# Fitting a nanobody to an ArsR family regulator

How does a binder hold a surface that is part oily, part polar and part charged? That is the problem posed by this site on an ArsR family transcriptional regulator from Pantoea. Its helices, strand and loops present leucines among polar and charged side chains, and a polar group buried without a partner generally costs energy.

The target sequence, which may be one domain of the protein: MTTFANNSRLLAQCLRILGHPDRLHIAFTLSQHPATVAELEATTRIAQPYLSQHLASLRKAQLLVATRTARSVTYRLSSGLPENLISALLLADQ

The starting binder, a nanobody of 114 residues: QVQLVETGGGLVQPGGSLRLSCTASGFTSNYYARTWYRQAPGKQRELVAVIFSDSGNANYTDSVRGRFTISRDNTKNMVYLQMNSLKPEDTAVYYCNVYRSESWGQGTQVTVSS

Predicted complex (target, then binder):
């Protein structure tokens, strides 16, 4: 479990990266279940190369984690702060 | 397809408690946001609580924070909503859901009345 939750610098970085419609869409999708790049492209309709660029930005900000399974890569929302942020946004957007 | 069954509703007096249960089938992922929604008469369905099954991290709408607790049992594929200090405003049909399921169960009625 990462301990960067509650750090205002890390929080601000996460918010800056999530402040893009496509990256927010990806994060919401991944909060529901893990997904491959192909599944994300189908669900979000974000075209390459932009989908890969967004995934790279999200991964660098530690908002998502990539796991290699057999011959594919599966992404998922990171535990801790990313879950707290996305759930707060889901609750506020109602 | 995802199948959802809610149980545990009933009629209680203000200040009472109820424990709702959600059985879900038709999916096998270890990582899903699991949710409870409620719908009061004449209102839109609102998200009440969310739990991330893998981490156990949870969040709540402000009106229930401190009174409701969402929990899960991943081995039984169950999600629960413990509702304490119930108020008349909590009267609604409660629904559980998983991920982007467009399928809803029948819900379970919770009525808080003197």
């Amino acid at each position: 479990m990462t301990t960067f939750a509650n750090n205002s610098r890390l929080l601000a970085q996460c918010l800056r990266i999530l402040g893009h419609p496509d990256r927010l869409h990806i994060a919401f999708t991944l909060s529901q279940h893990p997904a491959t790049v192909a599944e994300l492209e189908a669900t979000t309709r974000i075209a390459q190369p932009y989908l890969s660029q967004h995934l790279a930005s999200l991964r660098k900000a530690q908002l998502l984690v990539a796991t290699r399974t057999a011959r594919s890569v599966t992404y998922r929302l990171s535990s801790g702060l990313p879950e707290n942020l996305i759930s707060a946004l889901l609750l506020a957007d109602q | 397809q995802v199948q959802l069954v809610e149980t545990g509703g009933g009629l209680v007096q203000p200040g009472g408690s109820l424990r709702l249960s959600c059985t879900a089938s038709g999916f096998t992922s270890n990582y899903y946001a699991r949710t409870w929604y409620r719908q009061a008469p004449g209102k839109q369905r609102e998200l009440v609580a969310v739990i991330f099954s893998d981490s156990g991290n949870a969040n709540y709408t402000d009106s229930v924070r401190g009174r409701f607790t969402i929990s899960r049992d991943n081995t039984k594929n169950m999600v629960y909503l413990q509702m304490n200090s119930l108020k008349p405003e909590d009267t609604a049909v409660y629904y559980c859901n998983v991920y982007r399921s467009e399928s809803w169960g029948q819900g379970t009625q919770v009525t808080v009345s003197s």

Numbering runs sequentially along each chain, without an antibody scheme. All structures and outcomes here come from computer prediction, and none from an assay. Each design is built on and compared with the best so far, which we call the working design. Replacements are always in the binder.

## Design 1: serine in place of Asn57

Asn57, in the CDR2 loop, hydrogen-bonds to target Glu83 and Asn84. What happens to binding when serine takes over?

Prediction: Binding probably deteriorates. No reliable pose emerges, so there are no new contacts to read. Serine may be too short to serve both partners as the amide does. Asn57 stays.

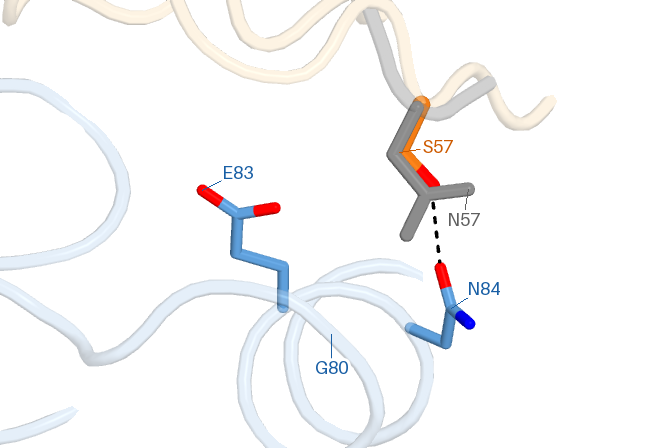
Serine in place of Asn57 near target Gly80, Glu83 and Asn84, with the old side chain gray, the new one orange and target residues blue. These views use one predicted model apiece and draw its polar contacts as dashes; some don't hold up in repeat predictions, and the text doesn't count them.

## Design 2: serine in place of Asp54

Asp54, also in CDR2, forms a salt bridge with target Arg76. Does the serine variant bind more tightly than the working design?

Prediction: No, about as tightly. Serine finds no lasting contact, which suggests that the salt bridge adds little overall. The working design keeps Asp54.

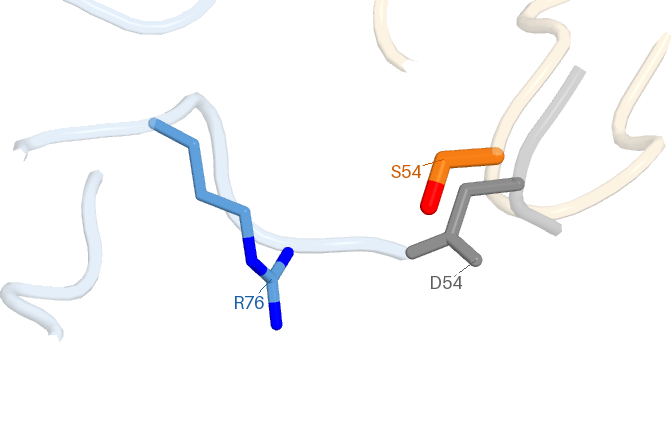
Serine in place of Asp54, with target Arg76.

## Design 3: asparagine in place of Tyr31, phenylalanine in place of Tyr32

In CDR1, Tyr31 rests against target Pro34 and Tyr32 against target His33. What does this pair of replacements do to the interaction?

Prediction: It loosens the interaction. Asn31 only grazes target Gln32, His33 and Pro34, while Phe32 still meets His33. We cannot assign the loss to either replacement, and neither is kept.

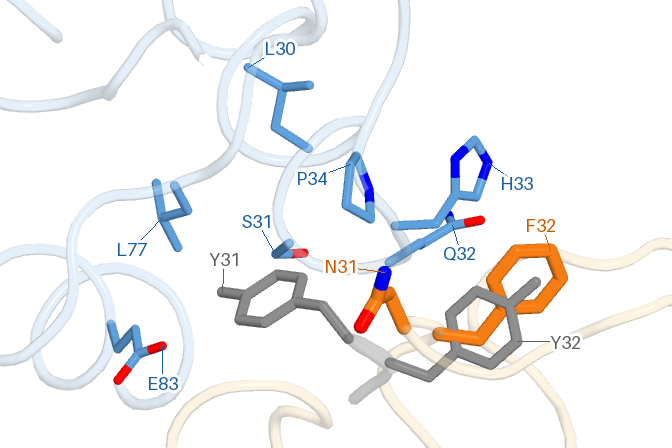
Asparagine and phenylalanine in place of Tyr31 and Tyr32, near target Gln32, His33 and Pro34.

## Design 4: methionine in place of Val50

Val50, in CDR2, only brushes target Ser87. How does binding respond to the longer methionine?

Prediction: Binding probably stays level. Met50 reaches target Ser87 and Leu90, but the binder's framework residue Leu47 loses its contact with Leu90. One contact may simply be traded for another. Val50 remains.

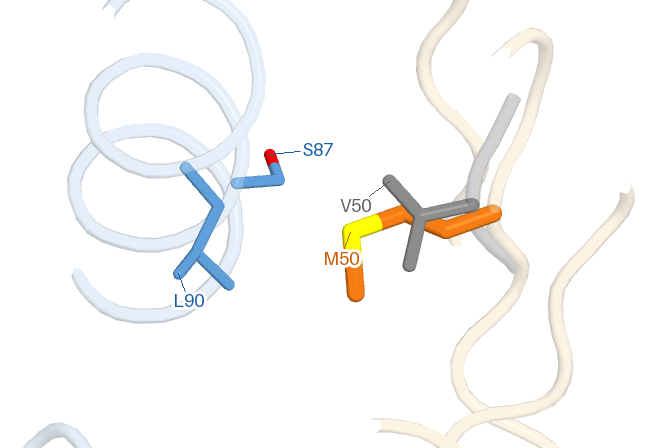
Methionine in place of Val50, with target Ser87 and Leu90.

## Design 5: isoleucine in place of Phe52

The ring of Phe52, in CDR2, lies against target Ser31, Leu77, Glu83 and Ser87. Does the isoleucine variant bind more tightly?

Prediction: No, far less tightly. The binder cannot be placed with confidence. Isoleucine is hydrophobic too, but its branched chain probably cannot cover the surface that a flat ring does. Phe52 stays.

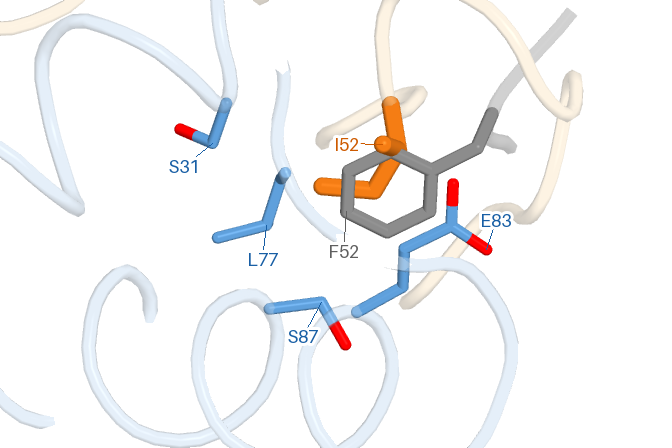
Isoleucine in place of Phe52, among target Ser31, Leu77, Glu83 and Ser87.

## Design 6: glycine in place of Ser55

Ser55, in CDR2, hydrogen-bonds to target Glu83. What does glycine do to the interaction?

Prediction: It loosens the interaction greatly. The pose becomes uncertain. Glycine has no hydroxyl to offer the carboxylate and may also make the loop floppier. We keep Ser55.

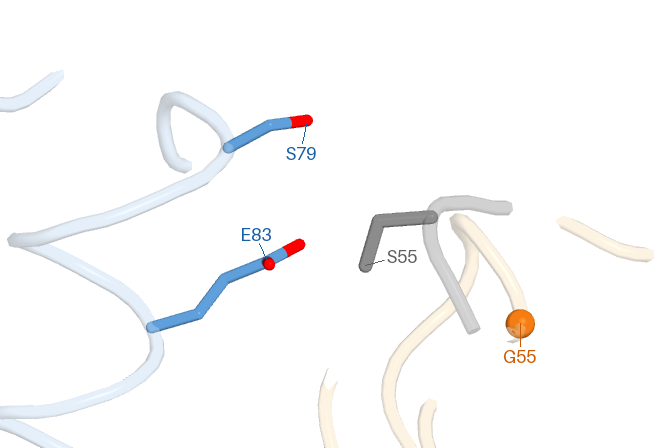
Glycine in place of Ser55, laid onto the earlier design's pose, with target Ser79 and Glu83.

## Design 7: phenylalanine in place of Tyr31

Tyr31 leans on target Pro34. What happens to binding when its ring loses the hydroxyl?

Prediction: Binding probably holds steady. Phe31 merely skims target Gln32 and His33, while binder Tyr32 gains a backbone-to-backbone hydrogen bond with Gln32. The ring's contact with Pro34 seems dispensable, or else is compensated. The replacement is set aside.

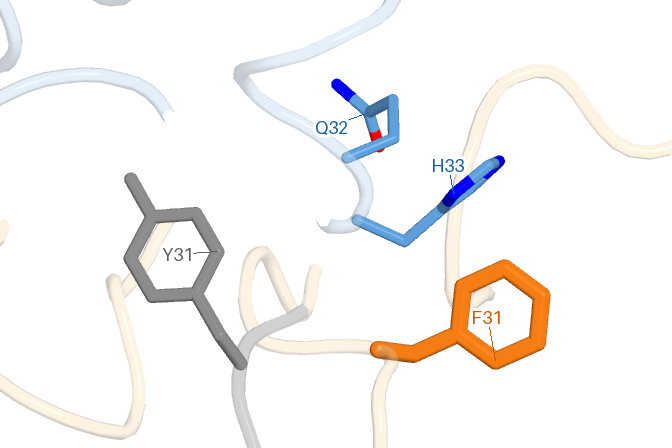
Phenylalanine in place of Tyr31, with the old binder laid onto the new pose beside target Gln32 and His33.

## Design 8: aspartate in place of Asn59

Asn59, in CDR2, hydrogen-bonds to target Ser87 and nestles against both it and Leu91. Does the aspartate variant bind more tightly?

Prediction: No, just about as tightly. However, the binder adopts a different pose, in which Asp59 has no stable contact. We therefore cannot conclude that aspartate suits the original arrangement. Asn59 remains.

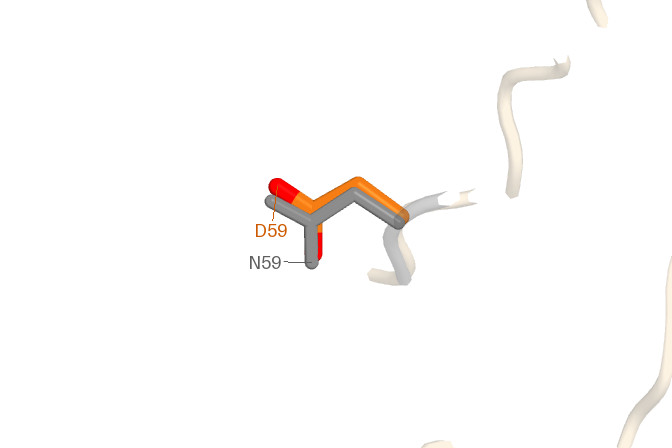
Aspartate in place of Asn59, with the old binder laid onto the new pose and no target residue near enough to draw.

## Design 9: leucine in place of Ala33, lysine in place of Tyr99

Ala33, in CDR1, lightly touches target Ser31 and Gln32. Tyr99, in CDR3, presses on target Gln32 and His33. What do the two replacements do to the interaction?

Prediction: They tighten the interaction. Leu33 settles against Gln32, which Lys99 only grazes. Binder Tyr32 gains a backbone-to-backbone hydrogen bond with Gln32, and Tyr31 leaves target Pro34. Shifting bulk from one loop to the other may improve the fit around Gln32, though the credit belongs to the pair. Both enter the working design.

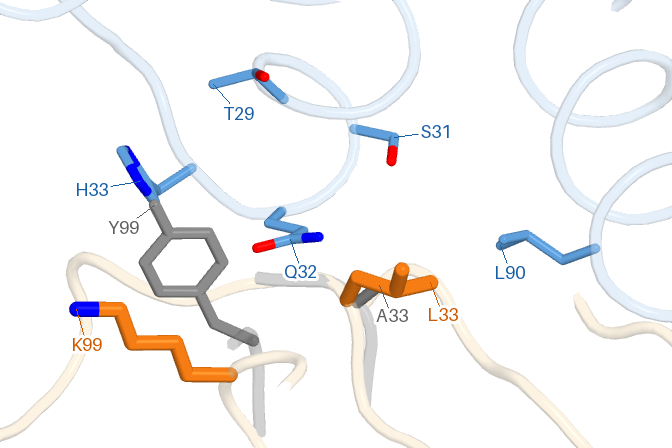
Leucine and lysine in place of Ala33 and Tyr99, near target Ser31, Gln32 and His33.

## Design 10: isoleucine in place of Val50, asparagine in place of Phe52

Val50 still brushes target Ser87, and Phe52 now lies against target Ser31 and Glu83. What happens to binding with both replaced?

Prediction: Binding probably deteriorates sharply. Ile50 contacts target Ser87, Leu90 and Leu91, and Asn52 hydrogen-bonds to Glu83. Yet binder Asn57 loses its packing against Glu83 and its bond to target Asn84, and Asn59 its packing against Ser87. Design 5 makes the missing ring a suspect, but this pair cannot isolate it. Both are dropped.

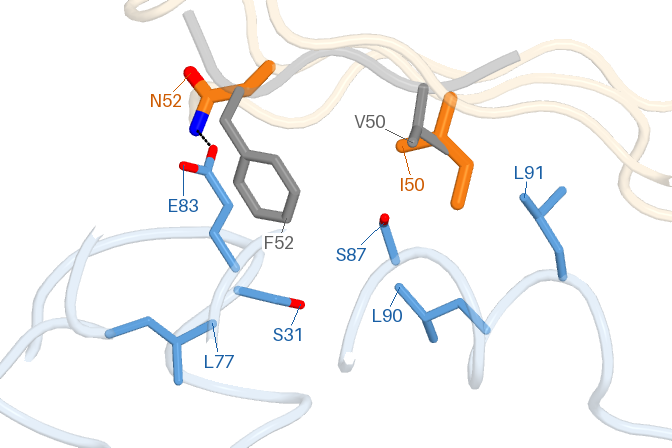
Isoleucine and asparagine in place of Val50 and Phe52, near target Ser31, Glu83, Ser87, Leu90 and Leu91.

## Design 11: serine in place of Asn30

Asn30, in CDR1, makes glancing contact with target Gln32, His33 and Pro34. Does the serine variant bind more tightly?

Prediction: No, about equally tightly. Serine skims the same residues, so this position probably bears little load. Asn30 stays.

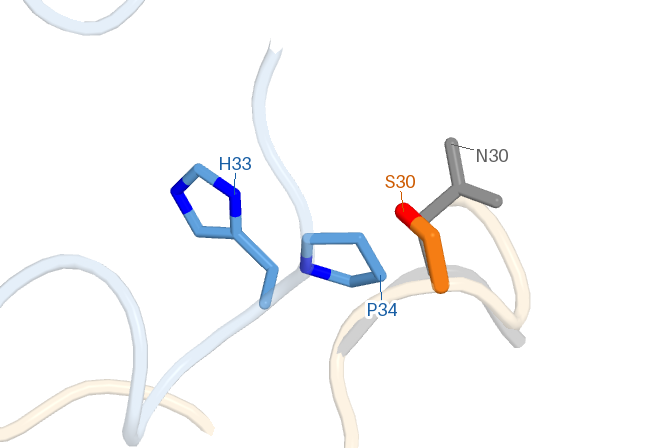
Serine in place of Asn30, with target His33 and Pro34.

## Design 12: arginine in place of Asp54

Asp54 still forms its salt bridge with target Arg76. What does reversing the binder's charge here do to the interaction?

Prediction: It tightens the interaction. Arg54 lies against Arg76 despite their like charges. Arginines can stack their flat guanidinium groups, so added contact may outweigh repulsion. That fits Design 2, where the salt bridge seems expendable. Arg54 joins the working design.

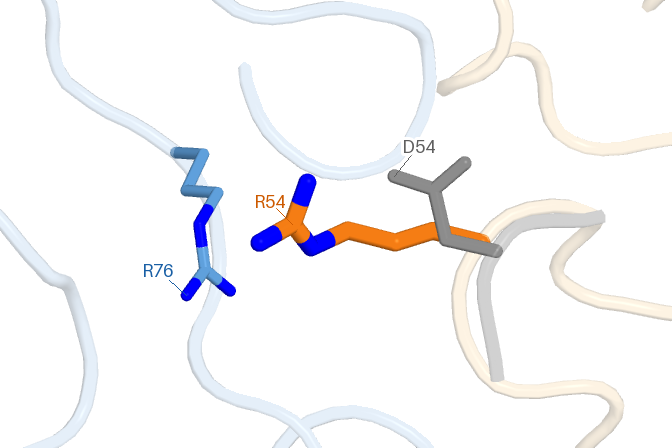
Arginine in place of Asp54, with target Arg76.

## Design 13: lysine in place of Arg100

Arg100, in CDR3, just reaches target Gln32. What happens to binding with lysine there?

Prediction: Binding probably stays level. Lys100 sits more closely against Gln32, but the two long, positive side chains appear to serve equally well. Arg100 is retained.

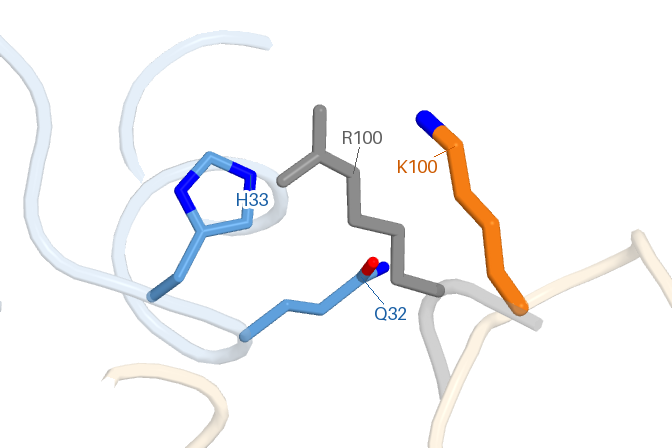
Lysine in place of Arg100, with target Gln32 and His33.

## Design 14: aspartate in place of Tyr31

In the working design, Tyr31 now rests on target His33. Does the aspartate variant bind more tightly?

Prediction: Yes, more tightly. Asp31 lies against target Pro34. The backbone-to-backbone bond with target Gln32 passes from binder Tyr32 to Leu33, while Phe52 regains target Leu77 and Lys99 reaches His33. The gain may come from this resettling. Small size alone is a doubtful explanation, since asparagine here is part of a losing pair in Design 3, on an earlier background. Asp31 is carried forward.

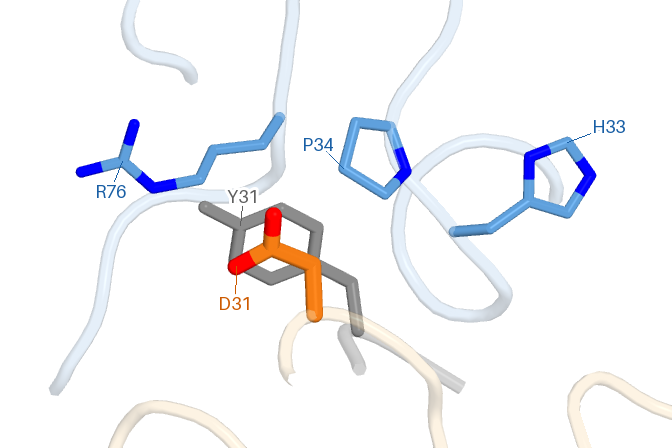
Aspartate in place of Tyr31, with target His33, Pro34 and Arg76.

## Design 15: tyrosine in place of Leu33

Leu33 holds target Gln32 through both packing and a backbone hydrogen bond. What does tyrosine do to the interaction?

Prediction: It loosens the interaction severely. Tyr33 contacts target Ser31, Gln32 and Leu90, and binder Val50 meets target Ser87. But the backbone bond disappears, Phe52 loses target Ser31 and Leu77, and Lys99 loses target His33. The larger ring probably crowds its neighbors out of position. Leu33 stays.

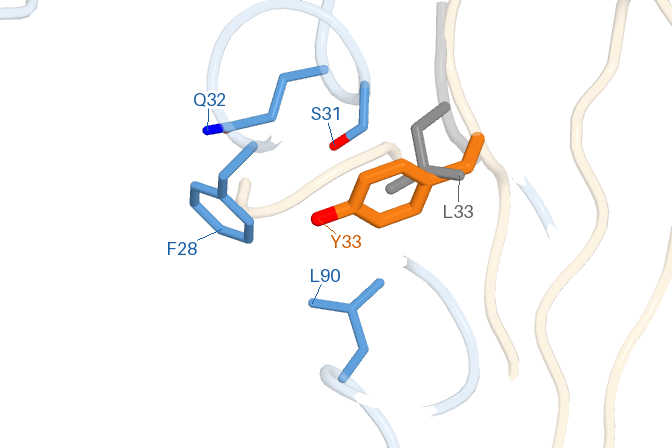
Tyrosine in place of Leu33, with target Phe28, Ser31, Gln32 and Leu90.

## Design 16: leucine in place of Phe52

Phe52 again spans target Ser31, Leu77, Glu83 and Ser87. What happens to binding with leucine instead?

Prediction: Binding probably deteriorates greatly. As with isoleucine, no trustworthy pose is found. Hydrophobicity alone seems insufficient, and the ring's size and shape likely matter. We keep Phe52.

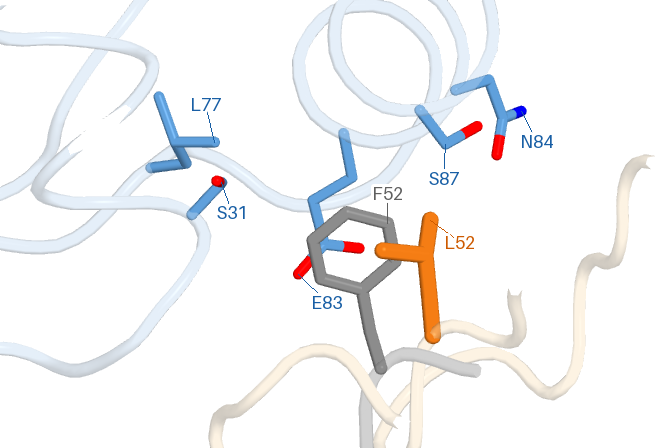
Leucine in place of Phe52, among target Ser31, Leu77, Glu83, Asn84 and Ser87.

## Design 17: phenylalanine in place of Tyr32, arginine in place of Ser55

Tyr32 now rests on target His33 and Pro34, and Ser55 bonds to target Glu83. Does this double variant bind more tightly?

Prediction: No, far less tightly. Phe32 keeps only His33. Arg55 bonds to and lies against target Ser79 instead of pairing with Glu83. Binder Phe52 loses target Leu77, and Asn57 its packing against Glu83. Losing the serine is a plausible cause, but Phe32 also appears in the weaker Design 3, so blame remains open. Neither is kept.

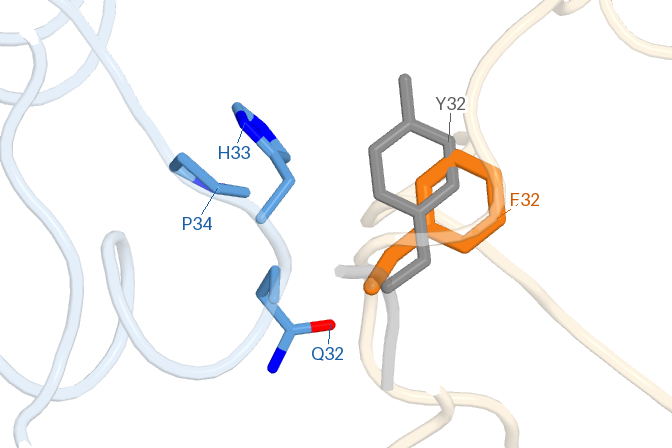
Phenylalanine in place of Tyr32, with target Gln32, His33 and Pro34.

## Design 18: asparagine in place of Tyr32

Tyr32 lays its ring against target His33 and Pro34. What does asparagine do to the interaction?

Prediction: Nothing notable; the interaction holds. Asn32 makes a backbone-to-backbone hydrogen bond with target Gln32, perhaps offsetting the lost ring contacts. Binder Asp31 also lets go of Pro34, and Phe52 of target Leu77, so neither contact seems essential. Tyr32 remains.

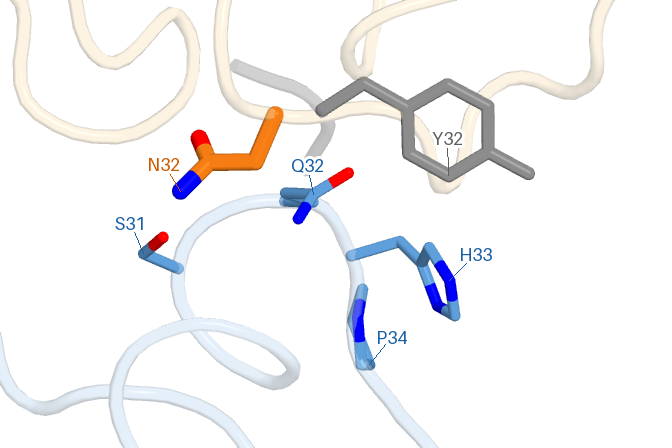
Asparagine in place of Tyr32, with target Ser31, Gln32, His33 and Pro34.

## Design 19: alanine in place of Ser55

Ser55 offers its hydroxyl to target Glu83. What happens to binding when alanine takes its place?

Prediction: Binding probably deteriorates. Ala55 only brushes target Ser79 and Glu83, and binder Phe52 slips off target Leu77. Alanine removes the hydroxyl without adding glycine's flexibility, so the hydrogen bond itself probably matters. Ser55 stays.

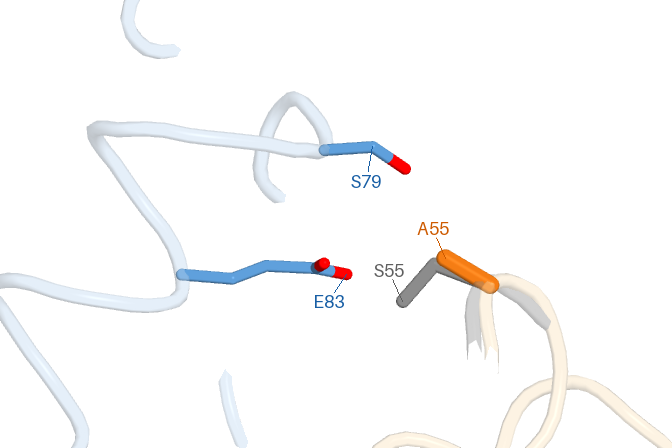
Alanine in place of Ser55, with target Ser79 and Glu83.

## What this target wants from a binder

The best overall is Design 14, which differs from the start by Asp31, Leu33, Arg54 and Lys99. Its modelled interface is confident, and it is predicted to bind far better than the starting nanobody.

Its sequence: QVQLVETGGGLVQPGGSLRLSCTASGFTSNDYLRTWYRQAPGKQRELVAVIFSRSGNANYTDSVRGRFTISRDNTKNMVYLQMNSLKPEDTAVYYCNVKRSESWGQGTQVTVSS

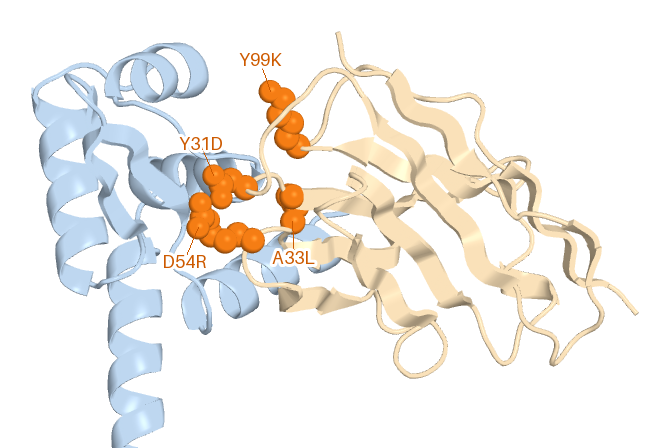
The whole final complex, with the target pale blue, the binder pale orange and the side chains that differ from the start as orange spheres.

The predictions favor a CDR2 built around target Glu83: an aromatic ring at binder position 52, a small hydroxyl at 55 and an amide at 57 that also reaches target Asn84. Opposite target Arg76, they prefer arginine at 54 to the complementary aspartate. Binder Asn59 meets target Ser87 and Leu91, and framework Leu47 covers Leu90 and Leu91 with a backbone bond to Gln94, although Leu47 is never varied.

Along target Gln32, His33 and Pro34, the predictions favor aspartate at binder position 31, and leucine at 33 together with lysine at 99. Positions 30, 32, 50 and 100 each tolerate an alternative without gain.

They disfavor an aliphatic side chain at 52, loss of the hydroxyl at 55, shortening 57 to serine and a bulky ring at 33. Across these designs, a new contact is a poor guide to predicted binding until we check what it costs the neighboring residues.